User: The target is the divalent-cation tolerance protein CutA from Candidatus Marinimicrobia, possibly one domain of it. The binder is a nanobody.
Target sequence: MTEYVVLIISASSESESEEIISTLLNKRLIACANLSPKTTSSYWWKGSIEKADEFIITAKTRLSLVGKITEEVKIIHSYEVPEIIALPVLDGSRDYLDWLNDEITSDE
Starting nanobody: QVQLQESGGGLVQAGGSLRLSCVASGRISSSDQMVWFRQAPGKERKFVAAIRGDRTHYAESVKGRFTISRDNAKNTVHLQMNSLKPEDTAVYYCHSVDQDTREHYWGKGTQVTVSS

This is the structural model for those sequences.
Amino acid sequence: MTEYVVLIISASSESESEEIISTLLNKRLIACANLSPKTTSSYWWKGSIEKADEFIITAKTRLSLVGKITEEVKIIHSYEVPEIIALPVLDGSRDYLDWLNDEITSDE
Amino acid sequence: QVQLQESGGGLVQAGGSLRLSCVASGRISSSDQMVWFRQAPGKERKFVAAIRGDRTHYAESVKGRFTISRDNAKNTVHLQMNSLKPEDTAVYYCHSVDQDTREHYWGKGTQVTVSS
């Protein structure tokens, strides 16, 4: 059984987000991505609550590719510790999941 | 505070080469990322190339033609641009992000014009 995930990746600019998406698509590491408008992130950092303008990438891929995707994103991403989180796809339409599988590279 | 200053832009014919430099003042560690972006007239800023430590990444449109490198002794990042095309015409900016505050630092930009 193939395990699919939705990746959530936070990026520091629209251009950074577009480069991440383009790179992952061109390498067939993700099937698709949505890019949010600019958002405000609030987070704890070294004992203080910080805020930053960020962009959210939502991408669909196979769980087995998350490691490779993480390595590719870390080169592009302006943050040393970027947010990359995988959420399991519990179910979906058969045709959509078949398409998703066909568009991304094998687990190798 | 980090301040970034680009240099090396100019007018060049298609097929030619230019070398851009970005000099940083203030503290830059070898683990910090430095990025070149470019902005053509009337267009959005676009990613060109990034370096973090000894790892590099290039936008597809410049891969094989541009090389990013760092000279940590001089707090300088370079962008060697070969086989230039009119489509490379833009203002080129260097960029870094403070890892603690996530503030963006931008240079003032250097104009690159590639004539056909």
How does the starting design sit on the target?

Reply: Residues are numbered straight along each chain, not by an antibody scheme. Every structure and every effect discussed here is computed, not measured: the effects come from how a structure prediction model scores the interface. Whether any of these designs really binds is unknown.

In the model, all three CDRs and part of the framework touch the target. In CDR1, the Q33 side chain hydrogen-bonds to the backbone of target I75, I76 and H77. In CDR2, R52 reaches the backbone of target H77 and S78, R55 that of target E71, and H57 hydrogen-bonds to target E19 and T23. In CDR3, V97 lies against target S78 and Y79, Q99 bonds to the backbone of target S78 and E80, D100 pairs with target K46, and R102 pairs with target E54 while resting on Y43, A52 and Y79. H104 meets target S12. From the framework, K46 forms a salt bridge with target E18, and F47 sits on target E19 and I76. This design is the first reference.

User: V97 is a small hydrophobic residue in CDR3, beside target S78 and Y79. What does V97→I do?

Reply: It is predicted to leave binding about unchanged, so the reference stays. I97 keeps the contacts with target S78 and Y79, while neighbouring D100 loses its backbone hydrogen bond to target W45. Isoleucine is only slightly larger and just as greasy, which probably explains the small effect.

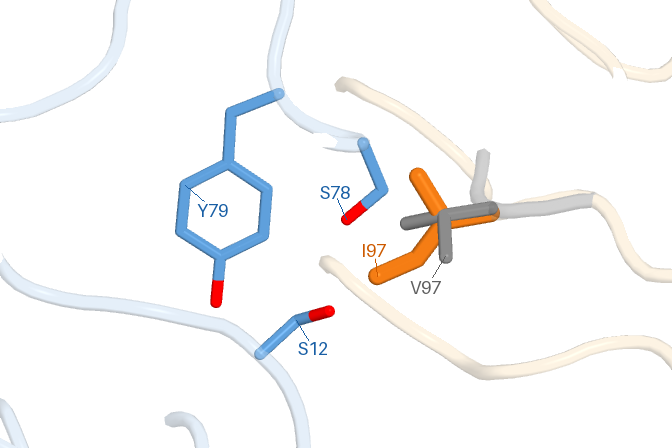
V97→I beside target S12, S78 and Y79, with the old side chain in gray, the new one in orange and the target in blue. Each close-up shows one of several predicted models, with close polar atoms joined by dashes; the description keeps to bonds found in a majority of the models.

User: And an aromatic at the same place, V97→Y?

Reply: This mutation is expected to reduce affinity sharply, and the reference stays. V97 touches target S78 and Y79; with Y97, the model no longer settles on a reliable pose, so no new contacts can be read. The likely problem is bulk: a tyrosine ring is much larger than valine or isoleucine.

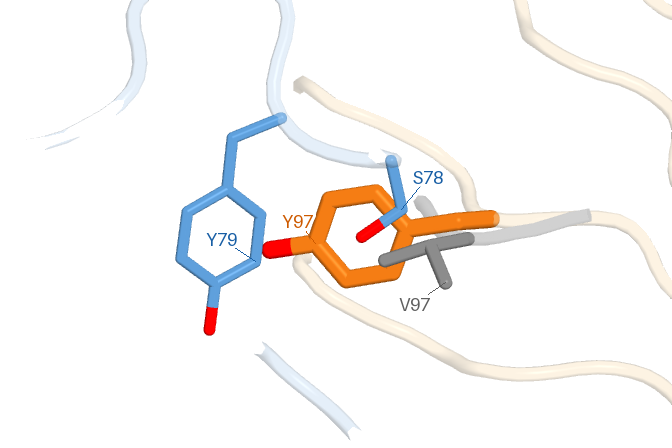
V97→Y near target S78 and Y79.

User: R102, also in CDR3, touches target Y43, A52 and Y79 and pairs with target E54. What about R102→L?

Reply: Predicted binding is far weaker, so R102 is kept. The variant has no dependable pose. Leucine could still offer a greasy surface to the tyrosines, but it has no charge to pair with target E54, and that is a plausible reason for the drop.

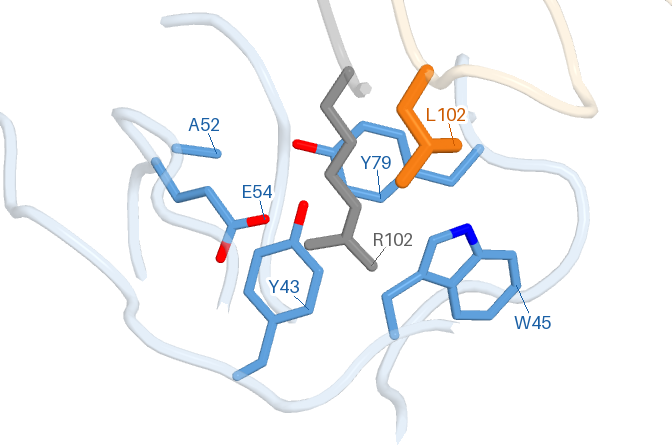
R102→L laid onto the reference pose, with target Y43, W45, A52, E54 and Y79.

User: In CDR2, the R52 side chain hydrogen-bonds to the backbone of target H77 and S78. What happens with R52→G?

Reply: The mutation is expected to hurt badly, and the reference is unchanged. Glycine has no side chain, so both of those hydrogen bonds must go. Their loss probably matters, since the model cannot place this variant with confidence.

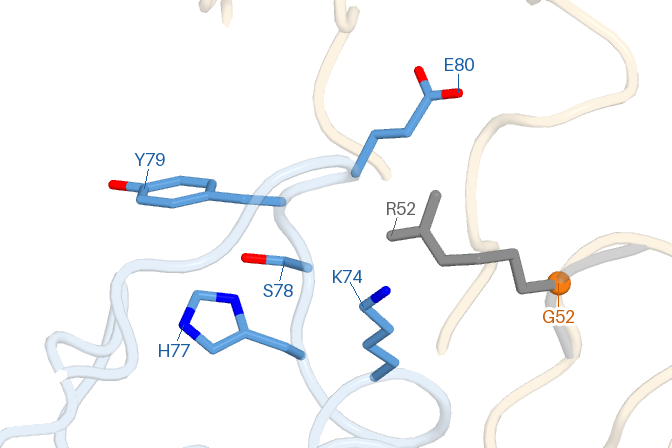
R52→G laid onto the reference pose, with target K74, H77, S78, Y79 and E80.

User: T101 sits between D100 and R102 in CDR3 and only grazes target Y43. What does T101→I do?

Reply: No real change in affinity is predicted, and the reference stays. I101 has no lasting contact with the target. Elsewhere, R52 loses its bond to the backbone of target S78, R102 its contact with A52, and H104 its bond to the backbone of S12. The contacts alone don't explain why those losses cost so little.

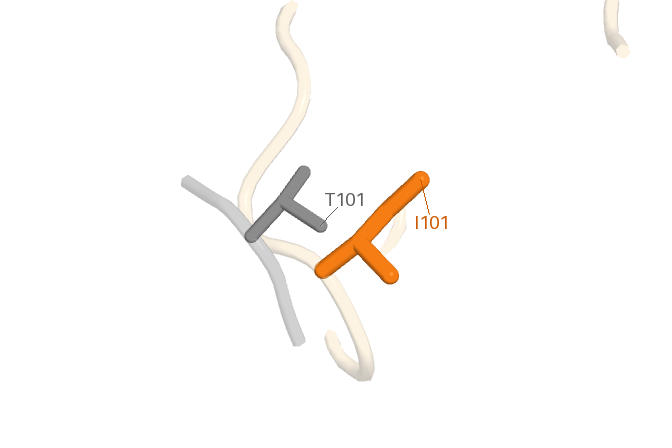
T101→I in CDR3, with no target residue close enough to be drawn.

User: A59 is in CDR2, two positions after H57, with only slight contact to target E19. What about A59→T?

Reply: This one is predicted to strengthen binding, and it becomes the new reference. T59 forms a hydrogen bond with target E19, which alanine's side chain cannot do. That added polar contact is the likely source of the gain.

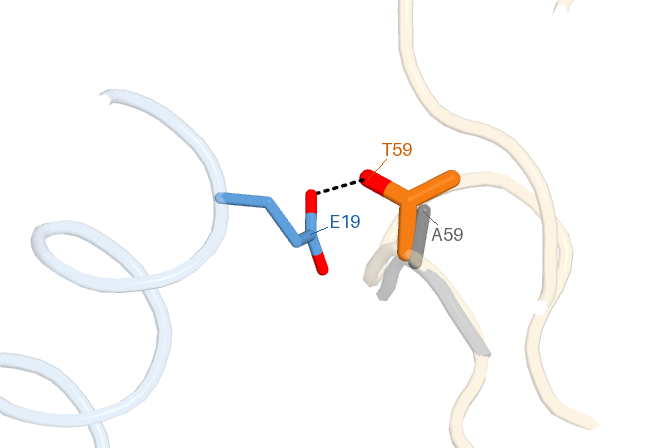
A59→T next to target E19.

User: With T59 in place, R102 still touches target Y43 and Y79 and pairs with E54. Does R102→H work?

Reply: It is expected to reduce affinity by a large margin, so the reference keeps R102. The model finds no trustworthy pose for H102. Histidine is shorter than arginine and less reliably charged, so it is probably a poor substitute in the pairing with target E54.

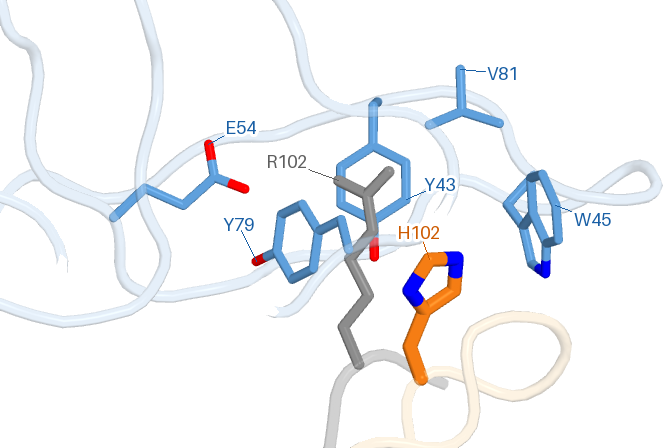
R102→H laid onto the reference pose, with target Y43, W45, E54, Y79 and V81.

User: T59 now hydrogen-bonds to target E19, which is acidic. What does a basic residue do there, T59→K?

Reply: Predicted binding is weaker, and T59 stays. Opposite charges might suggest a salt bridge, but none appears in the model: K59 has only a faint contact with target E19, and threonine's hydrogen bond is gone. That missing bond is the likeliest reason.

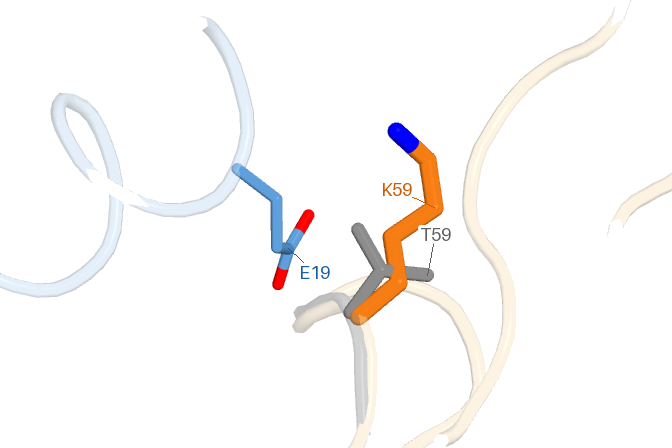
T59→K near target E19.

User: And T59→H?

Reply: A predicted loss again, so the reference holds. H59 rests against target E19 but makes no hydrogen bond to it. D100 gains a contact with target W45, which evidently doesn't compensate. As with lysine, the lost hydrogen bond fits the result.

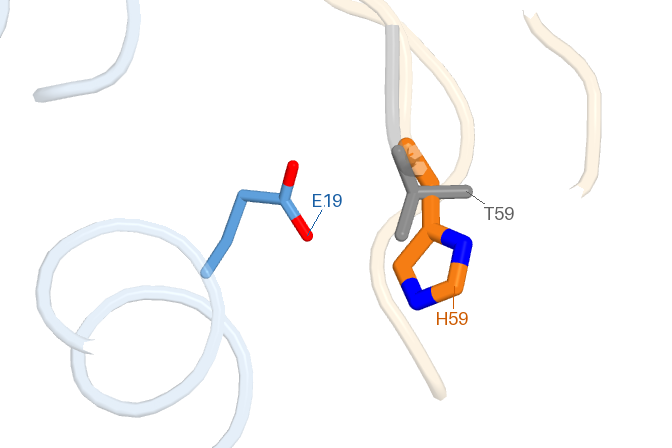
T59→H against target E19.

User: In CDR1, the Q33 side chain hydrogen-bonds to the backbone of target I75, I76 and H77. What about Q33→D?

Reply: The variant is expected to bind much more weakly, and the reference stays. Aspartate is shorter than glutamine and negatively charged, so it is probably ill suited to replacing those three bonds. The model gives no firm pose in which to check what remains.

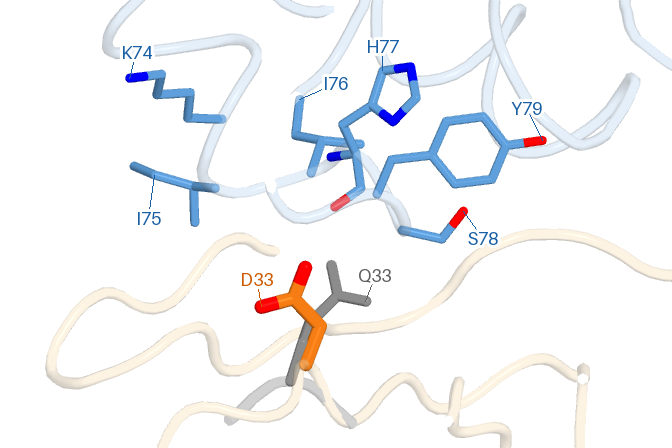
Q33→D laid onto the reference pose, with target K74, I75, I76, H77, S78 and Y79.

User: Back at position 59, what does a purely hydrophobic residue do, T59→I?

Reply: It is predicted to weaken binding, so T59 remains. I59 touches target E19, but its side chain cannot hydrogen-bond, which probably accounts for the loss. D100 gains a contact with target W45, while F37 in the framework loses its contact with target S15.

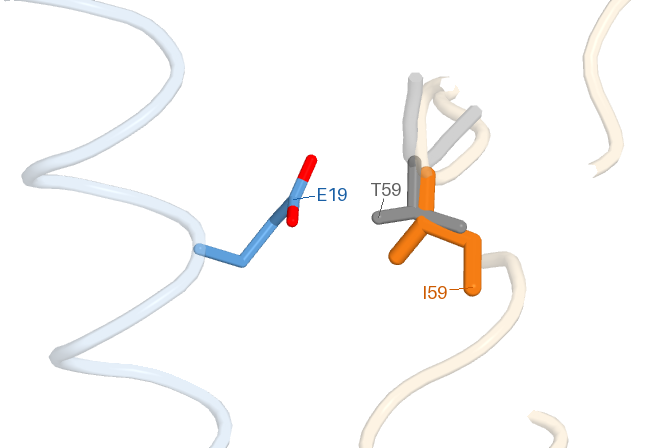
T59→I against target E19.

User: Y58, just before T59, has only marginal contact with target E19. What does Y58→L do?

Reply: It is expected to enhance affinity, and it joins T59 in the new reference. The contacts don't explain why. L58 touches target E19 as little as Y58 did, and contacts vanish elsewhere: V97 with target S78, the R102 salt bridge with E54, and H104 with S12.

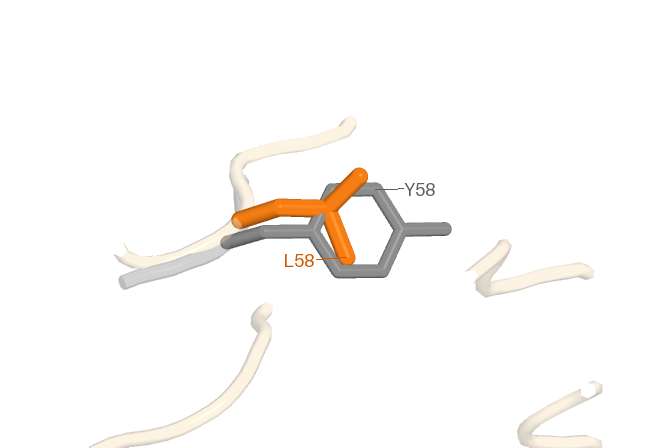
Y58→L in CDR2, with no target residue close enough to be drawn.

User: V97 now touches only target Y79. What about a long, charged side chain, V97→R?

Reply: A predicted loss, and V97 is retained. On paper the interface looks richer: R97 hydrogen-bonds to target S78 and Y79, Q33 regains the backbone of target I75, and R102 bonds to Y43 and Y79. The contact list therefore doesn't explain the result, though arginine's size and charge may suit this spot poorly.

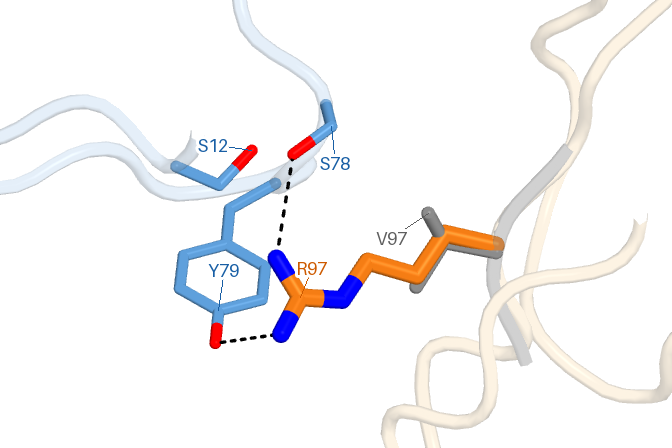
V97→R with target S12, S78 and Y79.

User: Does T59→K behave differently now that L58 is present?

Reply: It is still expected to hurt, this time severely, so the reference is unchanged. K59 lies against target E19 without the hydrogen bond T59 makes. Several contacts return, including V97 with target S78 and R102 with Y43 and E54, yet they don't rescue the variant. The lost bond fits the direction of the effect, but not clearly its larger size.

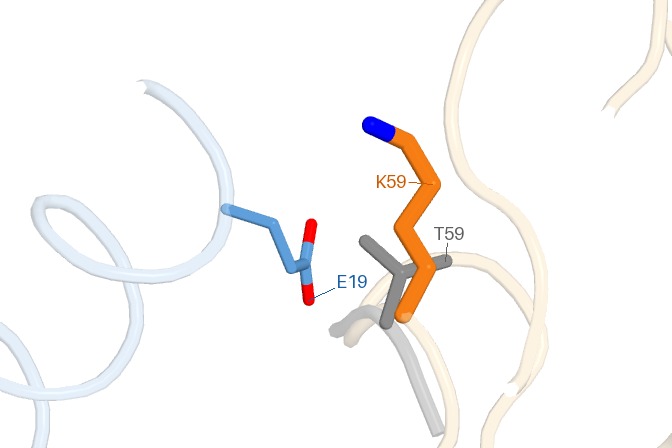
T59→K with L58 present, near target E19.

User: A50, at the start of CDR2, lightly touches target I75. What happens with A50→W?

Reply: Predicted binding is drastically weaker, and A50 stays. The model has no convincing pose for W50. Tryptophan is far larger than alanine, so crowding is the probable cause.

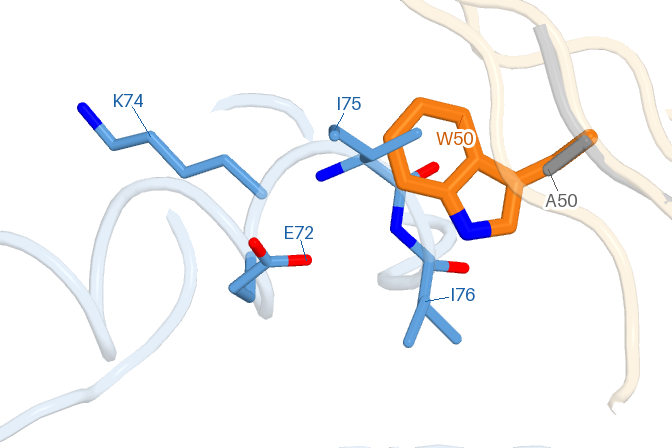
A50→W laid onto the reference pose, with target E72, K74, I75 and I76.

User: R52 now reaches the backbone of target K74, H77 and S78. Does R52→H preserve that?

Reply: Only in part, and the mutation is expected to reduce affinity greatly, so R52 stays. H52 keeps the hydrogen bond to the backbone of target K74 but loses those to H77 and S78. The whole pose shifts, and Q33 loses its bond to the backbone of I76. Histidine's shorter side chain probably cannot span the same stretch.

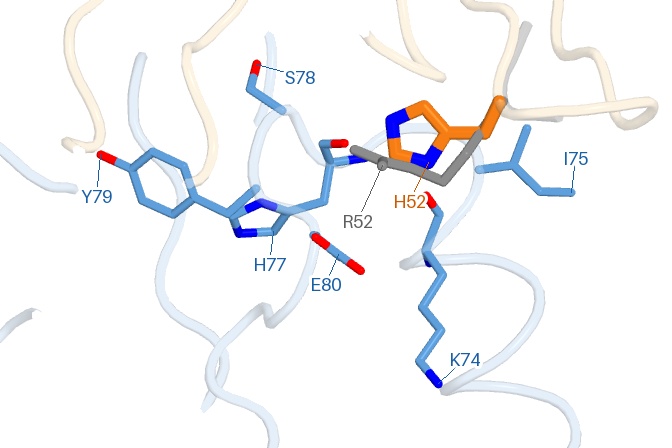
R52→H with target K74, I75, H77, S78, Y79 and E80.

User: In this reference, R102 touches target W45 and Y79 and hydrogen-bonds to the backbone of V81. What about reversing its charge, R102→E?

Reply: It is predicted to weaken binding, and the reference is kept. E102 still touches target Y79 but loses W45 and the bond to V81. Q33 regains the backbone of target I75, without making up the difference. Glutamate is shorter and oppositely charged, so it likely cannot do arginine's job here.

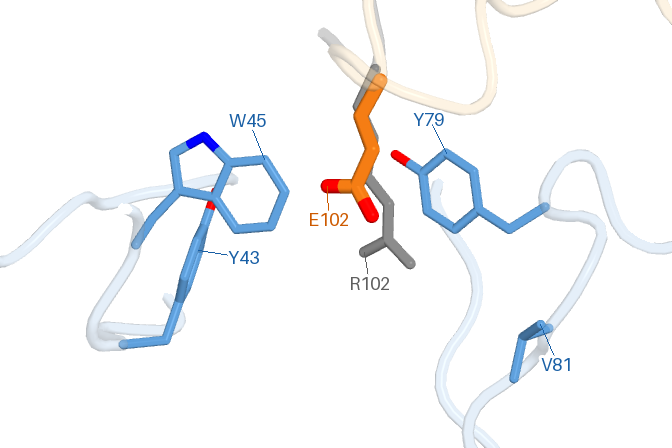
R102→E with target Y43, W45, Y79 and V81.

User: Which design is best overall, and how does it compare with the start?

Reply: The best is the reference carrying A59→T/Y58→L, with a large predicted gain over the starting design.
Final nanobody: QVQLQESGGGLVQAGGSLRLSCVASGRISSSDQMVWFRQAPGKERKFVAAIRGDRTHLTESVKGRFTISRDNAKNTVHLQMNSLKPEDTAVYYCHSVDQDTREHYWGKGTQVTVSS

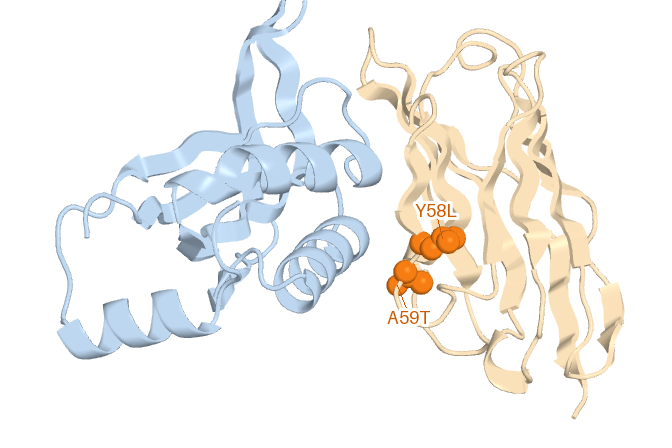
The whole final complex, with the target in pale blue, the nanobody in pale orange and the changed side chains as orange spheres.

User: So what does this target want from a binder?

Reply: The predictions favor polar side chains that can reach the exposed backbone of target residues 74 to 81. Q33 and R52 do this, and Q99 does too, though it was never varied. At 52, both glycine and the shorter histidine are expected to cost a great deal; at 33, so is aspartate.

Position 102 favors arginine. Leucine, histidine and glutamate are all predicted to hurt, even though arginine's partners shift from target E54 to W45 and V81 along the way.

Position 59 favors a small side chain that hydrogen-bonds to target E19. Threonine does; alanine, lysine, histidine and isoleucine don't, and all are predicted to be weaker. Being near an acidic residue is not enough to make lysine useful.

Position 97 favors a compact hydrophobic residue: valine and isoleucine come out about equal, while tyrosine and arginine lose. Position 50 likewise seems to have no room for tryptophan. Leucine at 58 is expected to help, but for no visible reason, so it is a weaker guide for other designs.

K46 and D100, which pair with target E18 and K46, and H57, which bonds to target E19 and T23, also hold the final interface together in the model. They were not varied, so their importance is inferred from contacts alone. One possible weak point is binder E44, which sits near target E14 with the same negative charge.

Above all, avoid judging a mutation by its number of contacts: V97→R gains several and is still predicted to bind less well.